Designing a minibinder against a phage tail tube protein

The site on this phage tail tube protein mixes nonpolar side chains and glycines on its strands with acidic residues in nearby loops. Covering such a surface is a chemical trade: burying nonpolar atoms is favorable, while stripping water from polar groups costs energy unless they find new partners.

Target sequence: MSLPVEADFALIKLGDGATPTEVFAIACGLQDVNVNRTANSSDRFVRDCAKPGEVPTRKVRVNGKQLDITGSGLIDKTHIDTFEEALGTAKNYKVELYADDGTDAGDLIGTFAGPFVMTAANMAITREGGGTAEVTLANHGPWTWTPAG

Starting binder, 69 residues: QSSLEARLRFLRRFYRHRFKELQEFFREIEKKGGFSEALLEAERKAFRDLRKEYRRALLEVRREDRERQ

Structure prediction before any mutation:
Amino acid sequence: MSLPVEADFALIKLGDGATPTEVFAIACGLQDVNVNRTANSSDRFVRDCAKPGEVPTRKVRVNGKQLDITGSGLIDKTHIDTFEEALGTAKNYKVELYADDGTDAGDLIGTFAGPFVMTAANMAITREGGGTAEVTLANHGPWTWTPAG
Amino acid sequence: QSSLEARLRFLRRFYRHRFKELQEFFREIEKKGGFSEALLEAERKAFRDLRKEYRRALLEVRREDRERQ
Repeated sequence: MSLPVEADFALIKLGDGATPTEVFAIACGLQDVNVNRTANSSDRFVRDCAKPGEVPTRKVRVNGKQLDITGSGLIDKTHIDTFEEALGTAKNYKVELYADDGTDAGDLIGTFAGPFVMTAANMAITREGGGTAEVTLANHGPWTWTPAG
Repeated sequence: QSSLEARLRFLRRFYRHRFKELQEFFREIEKKGGFSEALLEAERKAFRDLRKEYRRALLEVRREDRERQ
């Protein structure tokens, strides 16, 4: 029996660009995570040739797919330069989604992996150098989804 | 204060993963290179710094919550 599970928390892991083996490290954690998967489309209304007197119905053409991941995260002064470099730049990411299972670690739902561009990073930095960021990742090419189970 | 509770839970989760990652990093180095006193001190410093970061984040979340009240 499988139970419905919603993502409660995400880890953003950023790749270092190394070849042949890229190493991914935690860059930030996100709460209030929103995963928007969209098929961009165009519509037209088409008559059934067999029934020319009836009202046309919609046909949809899918033109492309996109994935946007948003949430609020924590940053530290030691990671500000990484975020500034990543903003607007295509980099390889792994985004791990977790469900609340009553533990601190959470229950891994799965991982999105692929190239993304960080299109927004709204940062509020304290005098001590810690702070928060609102982050948006937009896919830059194909992605993969790897479920945990 | 369910918002505070949610933010504190988020911090625990995030830093649990950060601590685990740091532990695994040093375990891999030890497997491949063995021990040195310099490596051991780097490990201690890295964990101290991460604990400081976590405490700083906890204080900031609580301060921010009081300002919203």

All structures and outcomes here were computed, and none was tested in the laboratory.

In the starting model, the binder's first helix made most of the contacts, while its second passed near target D76 and E128. Each variant carried one change to the parent sequence, the best design so far, and replaced it only if predicted to bind better. Residues belong to the binder unless marked as the target's.

With E21L, predicted affinity fell. The first-helix glutamate had rested against target A25 and I26 and hydrogen bonded to the latter's backbone. Leucine's side chain cannot make that bond, which may be why the variant could not be placed reliably.

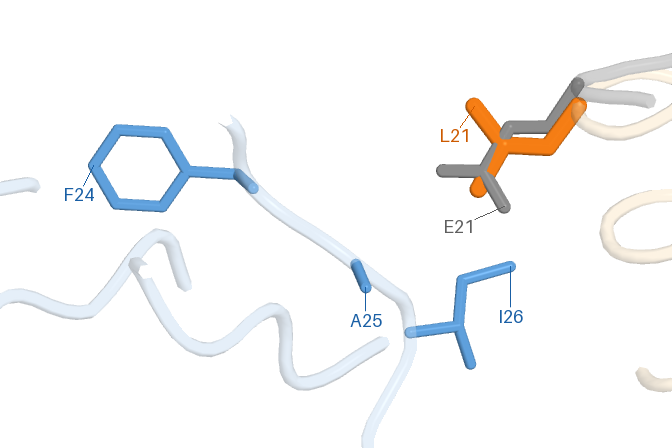
E21L beside target F24, A25 and I26, with the old side chain gray, the new one orange and target residues blue. Each close-up shows one of several predicted models, with close polar atoms joined by dashes; the text follows the consensus of the predictions, so the two can differ.

R13Y left predicted affinity about the same. This first-helix arginine had formed salt bridges with target D8 and D100. Tyrosine stayed against target F9 and hydrogen bonded to target D100 and the T103 backbone, apparently an even exchange of polar interactions.

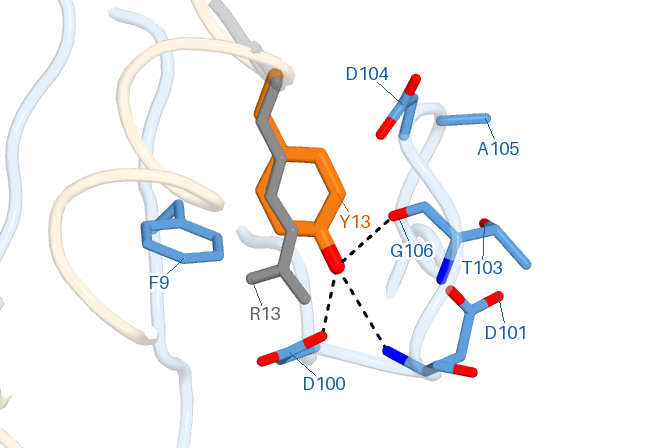
R13Y with target F9, D100 and T103.

The R18A variant was predicted to bind worse. Arginine had leaned on target I26, which alanine hardly reached. The binder shifted and F14 lost contact with target L74, suggesting that the long side chain helped seat the first helix.

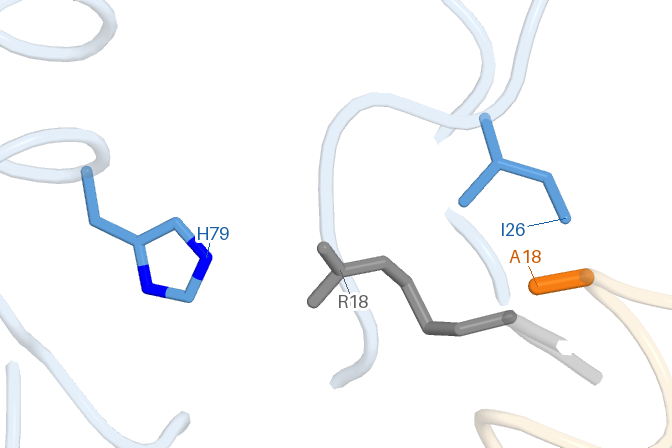
R18A near target I26 and H79.

F10D lowered predicted affinity sharply. Phenylalanine had extended from the first helix onto target F9, G29, L30, Q31, G73 and L74, and with aspartate no dependable binding arrangement emerged. Glycines leave room for a ring to lie close to the backbone, where a small charged group would probably be costly to bury.

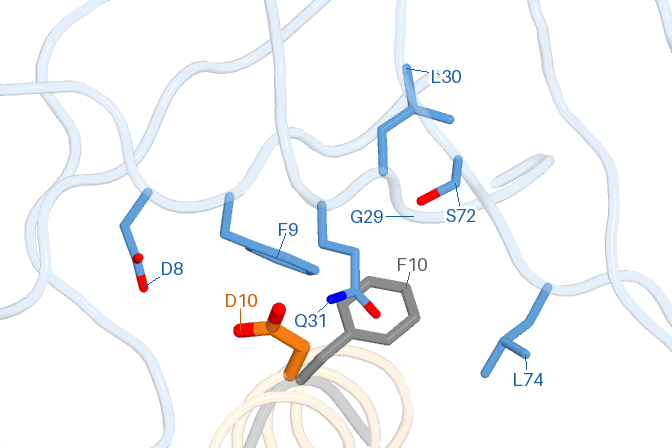
F10D overlaid on the parent's pose, with target F9, G29 and L74.

E60D, in the second helix, made little difference to predicted binding. Glutamate had no consistent partner. Aspartate sat near the similarly charged target E128, and R13 lost its salt bridge to target D8, but neither seemed to matter much.

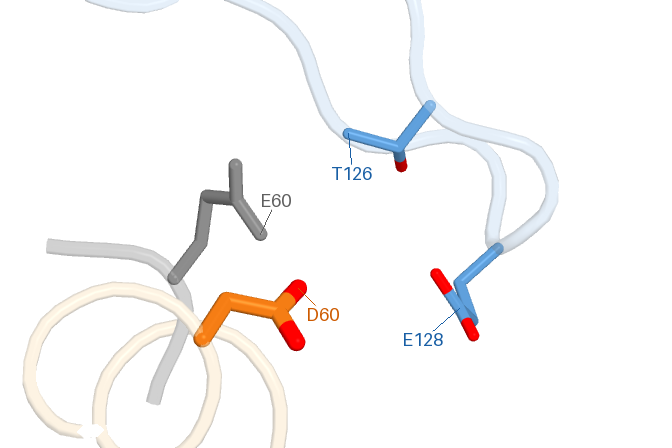
E60D near target T126 and E128.

After F14T, predicted affinity fell steeply. One helical turn from F10, this ring had covered target F9, L11, I26, C28, G29 and L74. The variant's placement was uncertain, plausibly because threonine is too small and polar for that patch, and also less suited to a helix.

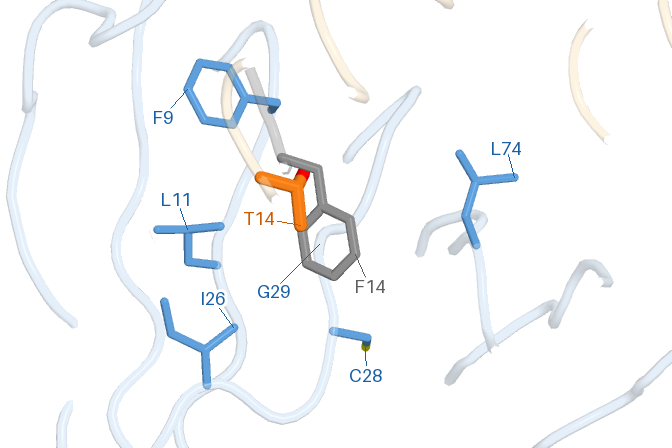
F14T among target L11, I26, C28 and L74.

F10W was predicted to bind worse. Phenylalanine's fit between target F9 and L74 gave way to an uncertain complex. Since tryptophan is also aromatic, this spot appeared to select for size and shape as well as nonpolar character.

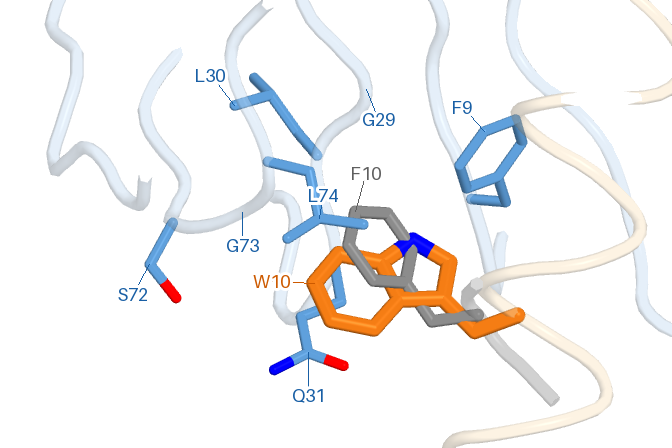
F10W with target F9, G29, Q31 and L74.

With F14W, predicted affinity held roughly steady. Tryptophan kept phenylalanine's contacts and reached target I75 and D76, while binder L11 lost touch with target L74. There was evidently room for a larger ring, but no clear reward.

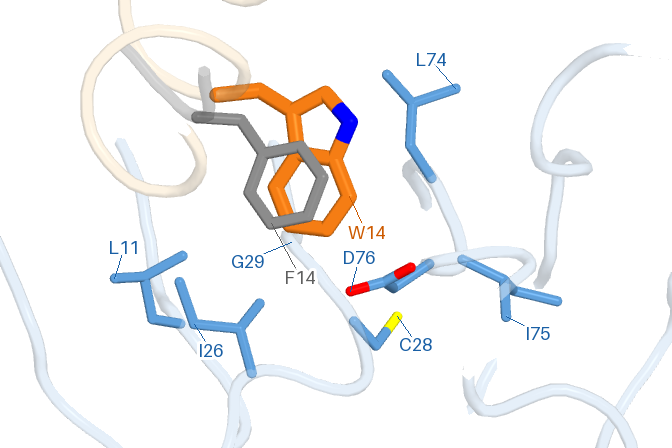
F14W with target I26, L74, I75 and D76.

R13F raised predicted affinity greatly and gave the new parent sequence. Arginine's salt bridges to target D8 and D100 disappeared, and the ring settled against target F9, L11, Y98 and A105. Burying this largely nonpolar patch was probably worth more than charge pairs that compete with water. Tyrosine had not reached target L11 or Y98, perhaps because its hydroxyl held it toward the polar loop.

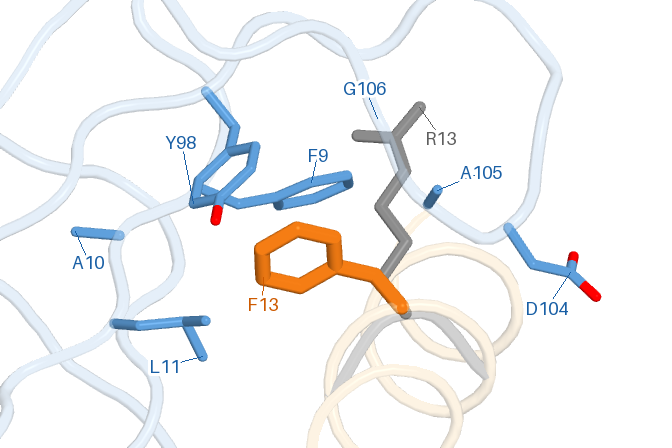
R13F among target F9, L11, Y98 and A105.

Predicted affinity fell with F13L. Leucine touched the same target residues as phenylalanine, so contact partners alone did not explain the loss. A broad, flat ring may cover them more fully than a smaller, branched side chain.

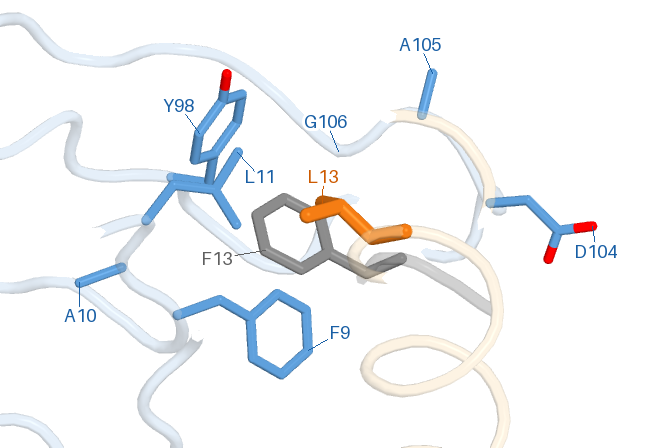
F13L among target F9, L11, Y98 and A105.

E60K was predicted to bind about as well as the parent sequence. Glutamate now lay against target T126 and close to target E128. Lysine kept the former contact and removed the like-charge pairing, suggesting that this repulsion had cost little.

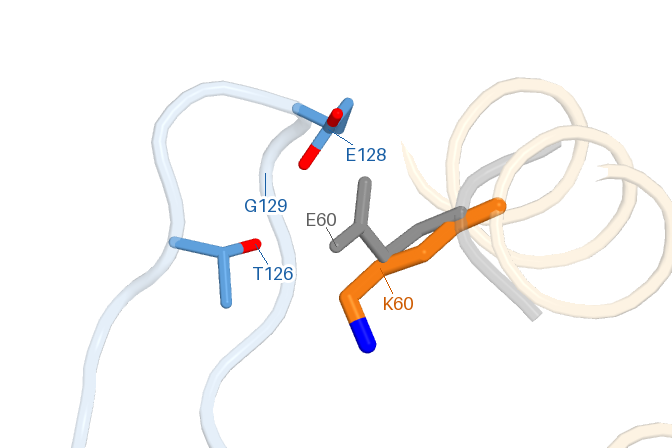
E60K beside target T126, E128 and G129.

F14W, tried with F13 in place, again left predicted affinity essentially unchanged. Phenylalanine touched target C28, G29 and L74, and tryptophan added target L11, I26, I75 and D76. A wider footprint does not necessarily bring a net gain in energy.

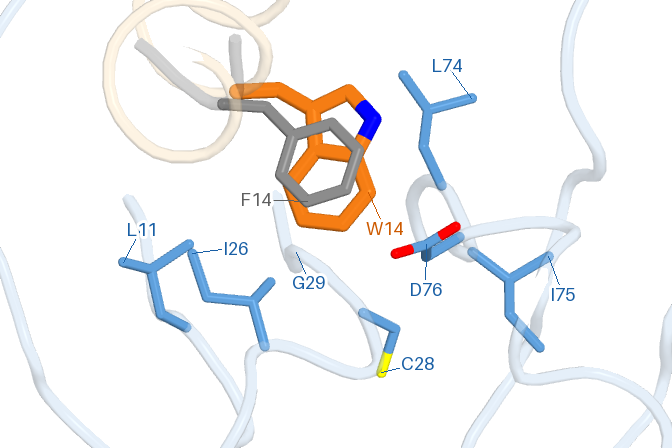
F14W with target L11, I26, C28 and L74.

The Y54M variant was predicted to bind better and became the parent sequence, with F13 retained. Neither side chain at this second-helix position consistently touched the target. Elsewhere, F13 gained target G106, F14 exchanged target L74 for target L11, and E53 hydrogen bonded to target H79, while R18 lost a salt bridge to target D76. The benefit was presumably indirect, perhaps through altered packing between the helices.

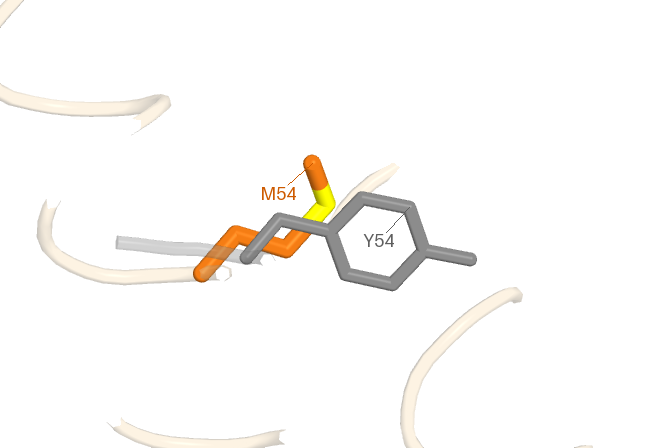
Y54M, with no target residue close enough to draw.

L40R lowered predicted affinity. Neither residue engaged the target from this second-helix position, yet F13 lost target G106, and F14 lost target L11 and I26 while regaining target L74. Replacing leucine with a charge may have disturbed the fold that presents these rings.

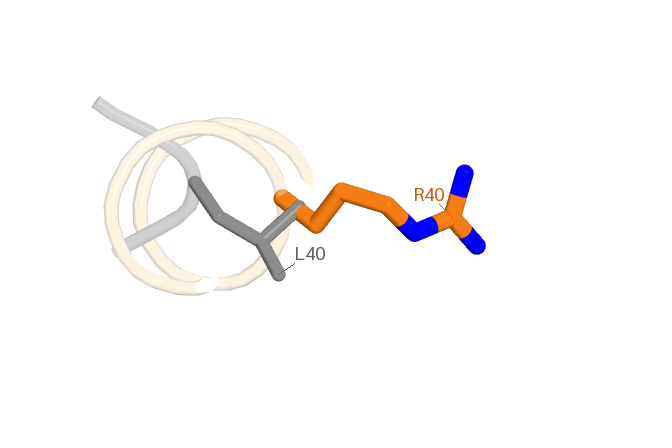
L40R, with no target residue within drawing range.

The reversal F13R was predicted to bind far worse. Arginine recovered its salt bridges to target D8 and D100 but gave up target L11 and Y98, supporting the inference that nonpolar burial mattered more here than charge pairing.

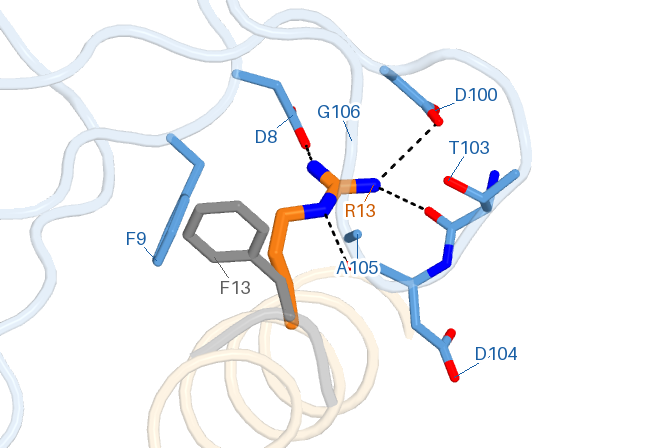
F13R with target D8, F9, D100 and D104.

With R7Y, in the first helix, predicted affinity fell. Both side chains only grazed target Q31, L74 and T132, leaving no local explanation. Hydrogen bonds from the A6 backbone to target Q31 and from E53 to target H79 disappeared, hinting at altered seating.

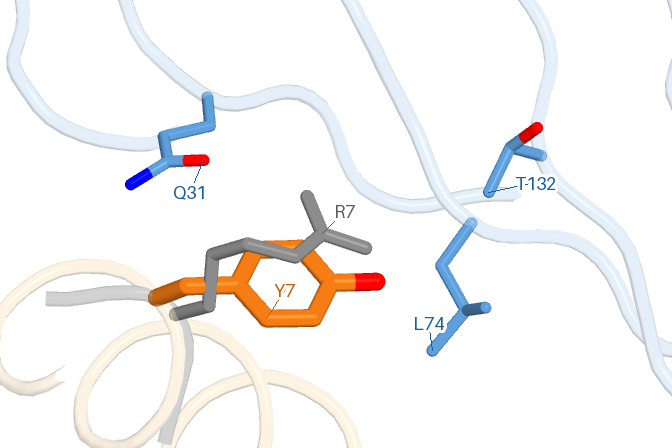
R7Y near target Q31, L74 and T132.

F10E brought a large fall in predicted affinity. The ring had lain on target F9, G29, L30, Q31 and L74, whereas the glutamate variant found no reliable position. As with aspartate, lost packing and the cost of burying a charge were the likely causes.

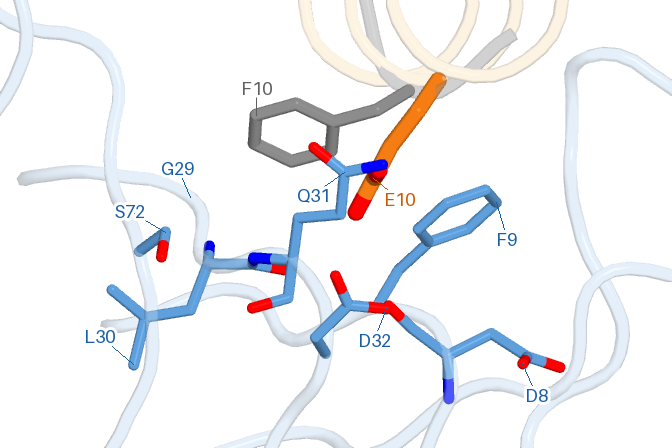
F10E overlaid on the parent's pose, with target F9, G29 and Q31.

R18M was predicted to bind worse. Methionine preserved the contact with target I26, but F14 lost target L11, E53 its bond to target H79, and R56 its salt bridge to target D76. Together with the alanine result, this suggested that arginine offered more than packing, possibly a positive charge near target D76, although this parent showed no steady bridge between them.

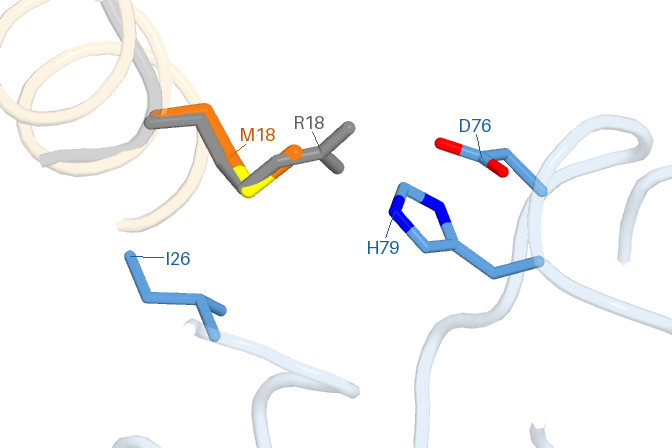
R18M with target I26, D76 and H79.

E64S had no appreciable effect on predicted affinity. Glutamate had only brushed target T132 from the second helix, and serine made no lasting contact, as fits a position at the margin of the interface.

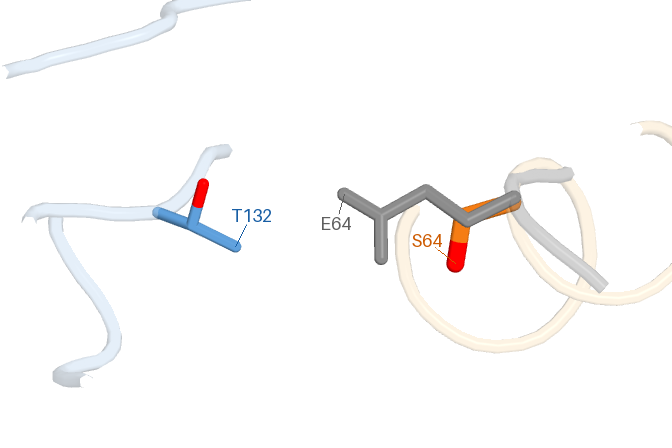
E64S near target T132.

The best design combined R13F and Y54M and was predicted to bind far better than the start, with a confidently modelled interface.

Final sequence: QSSLEARLRFLRFFYRHRFKELQEFFREIEKKGGFSEALLEAERKAFRDLRKEMRRALLEVRREDRERQ

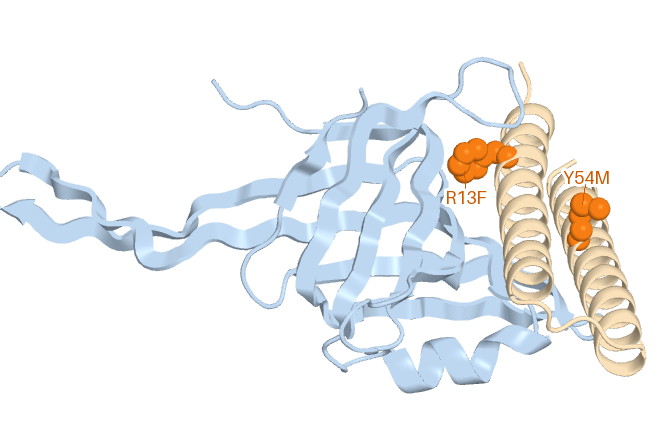
The final complex, with the target pale blue, the binder pale orange and the side chains from R13F and Y54M as orange spheres.

For this target, the predictions favored a helix presenting aromatic rings at positions 10, 13 and 14. Position 10 preferred phenylalanine against target F9, G29 and L74, with tryptophan worse and acids far worse. Position 13 preferred phenylalanine against target L11 and Y98 over leucine, tyrosine or arginine. Position 14 accepted phenylalanine or tryptophan over target C28 and G29, but not the small, polar threonine.

Around that core, the predictions favored keeping R18 and E21 beside target I26 and disfavored the nonpolar replacements tried there. They also favored R7, L40 and M54 despite little or no direct contact, so such positions should not be assumed free to vary. Positions 60 and 64 tolerated the changes tried but offered no predicted gain.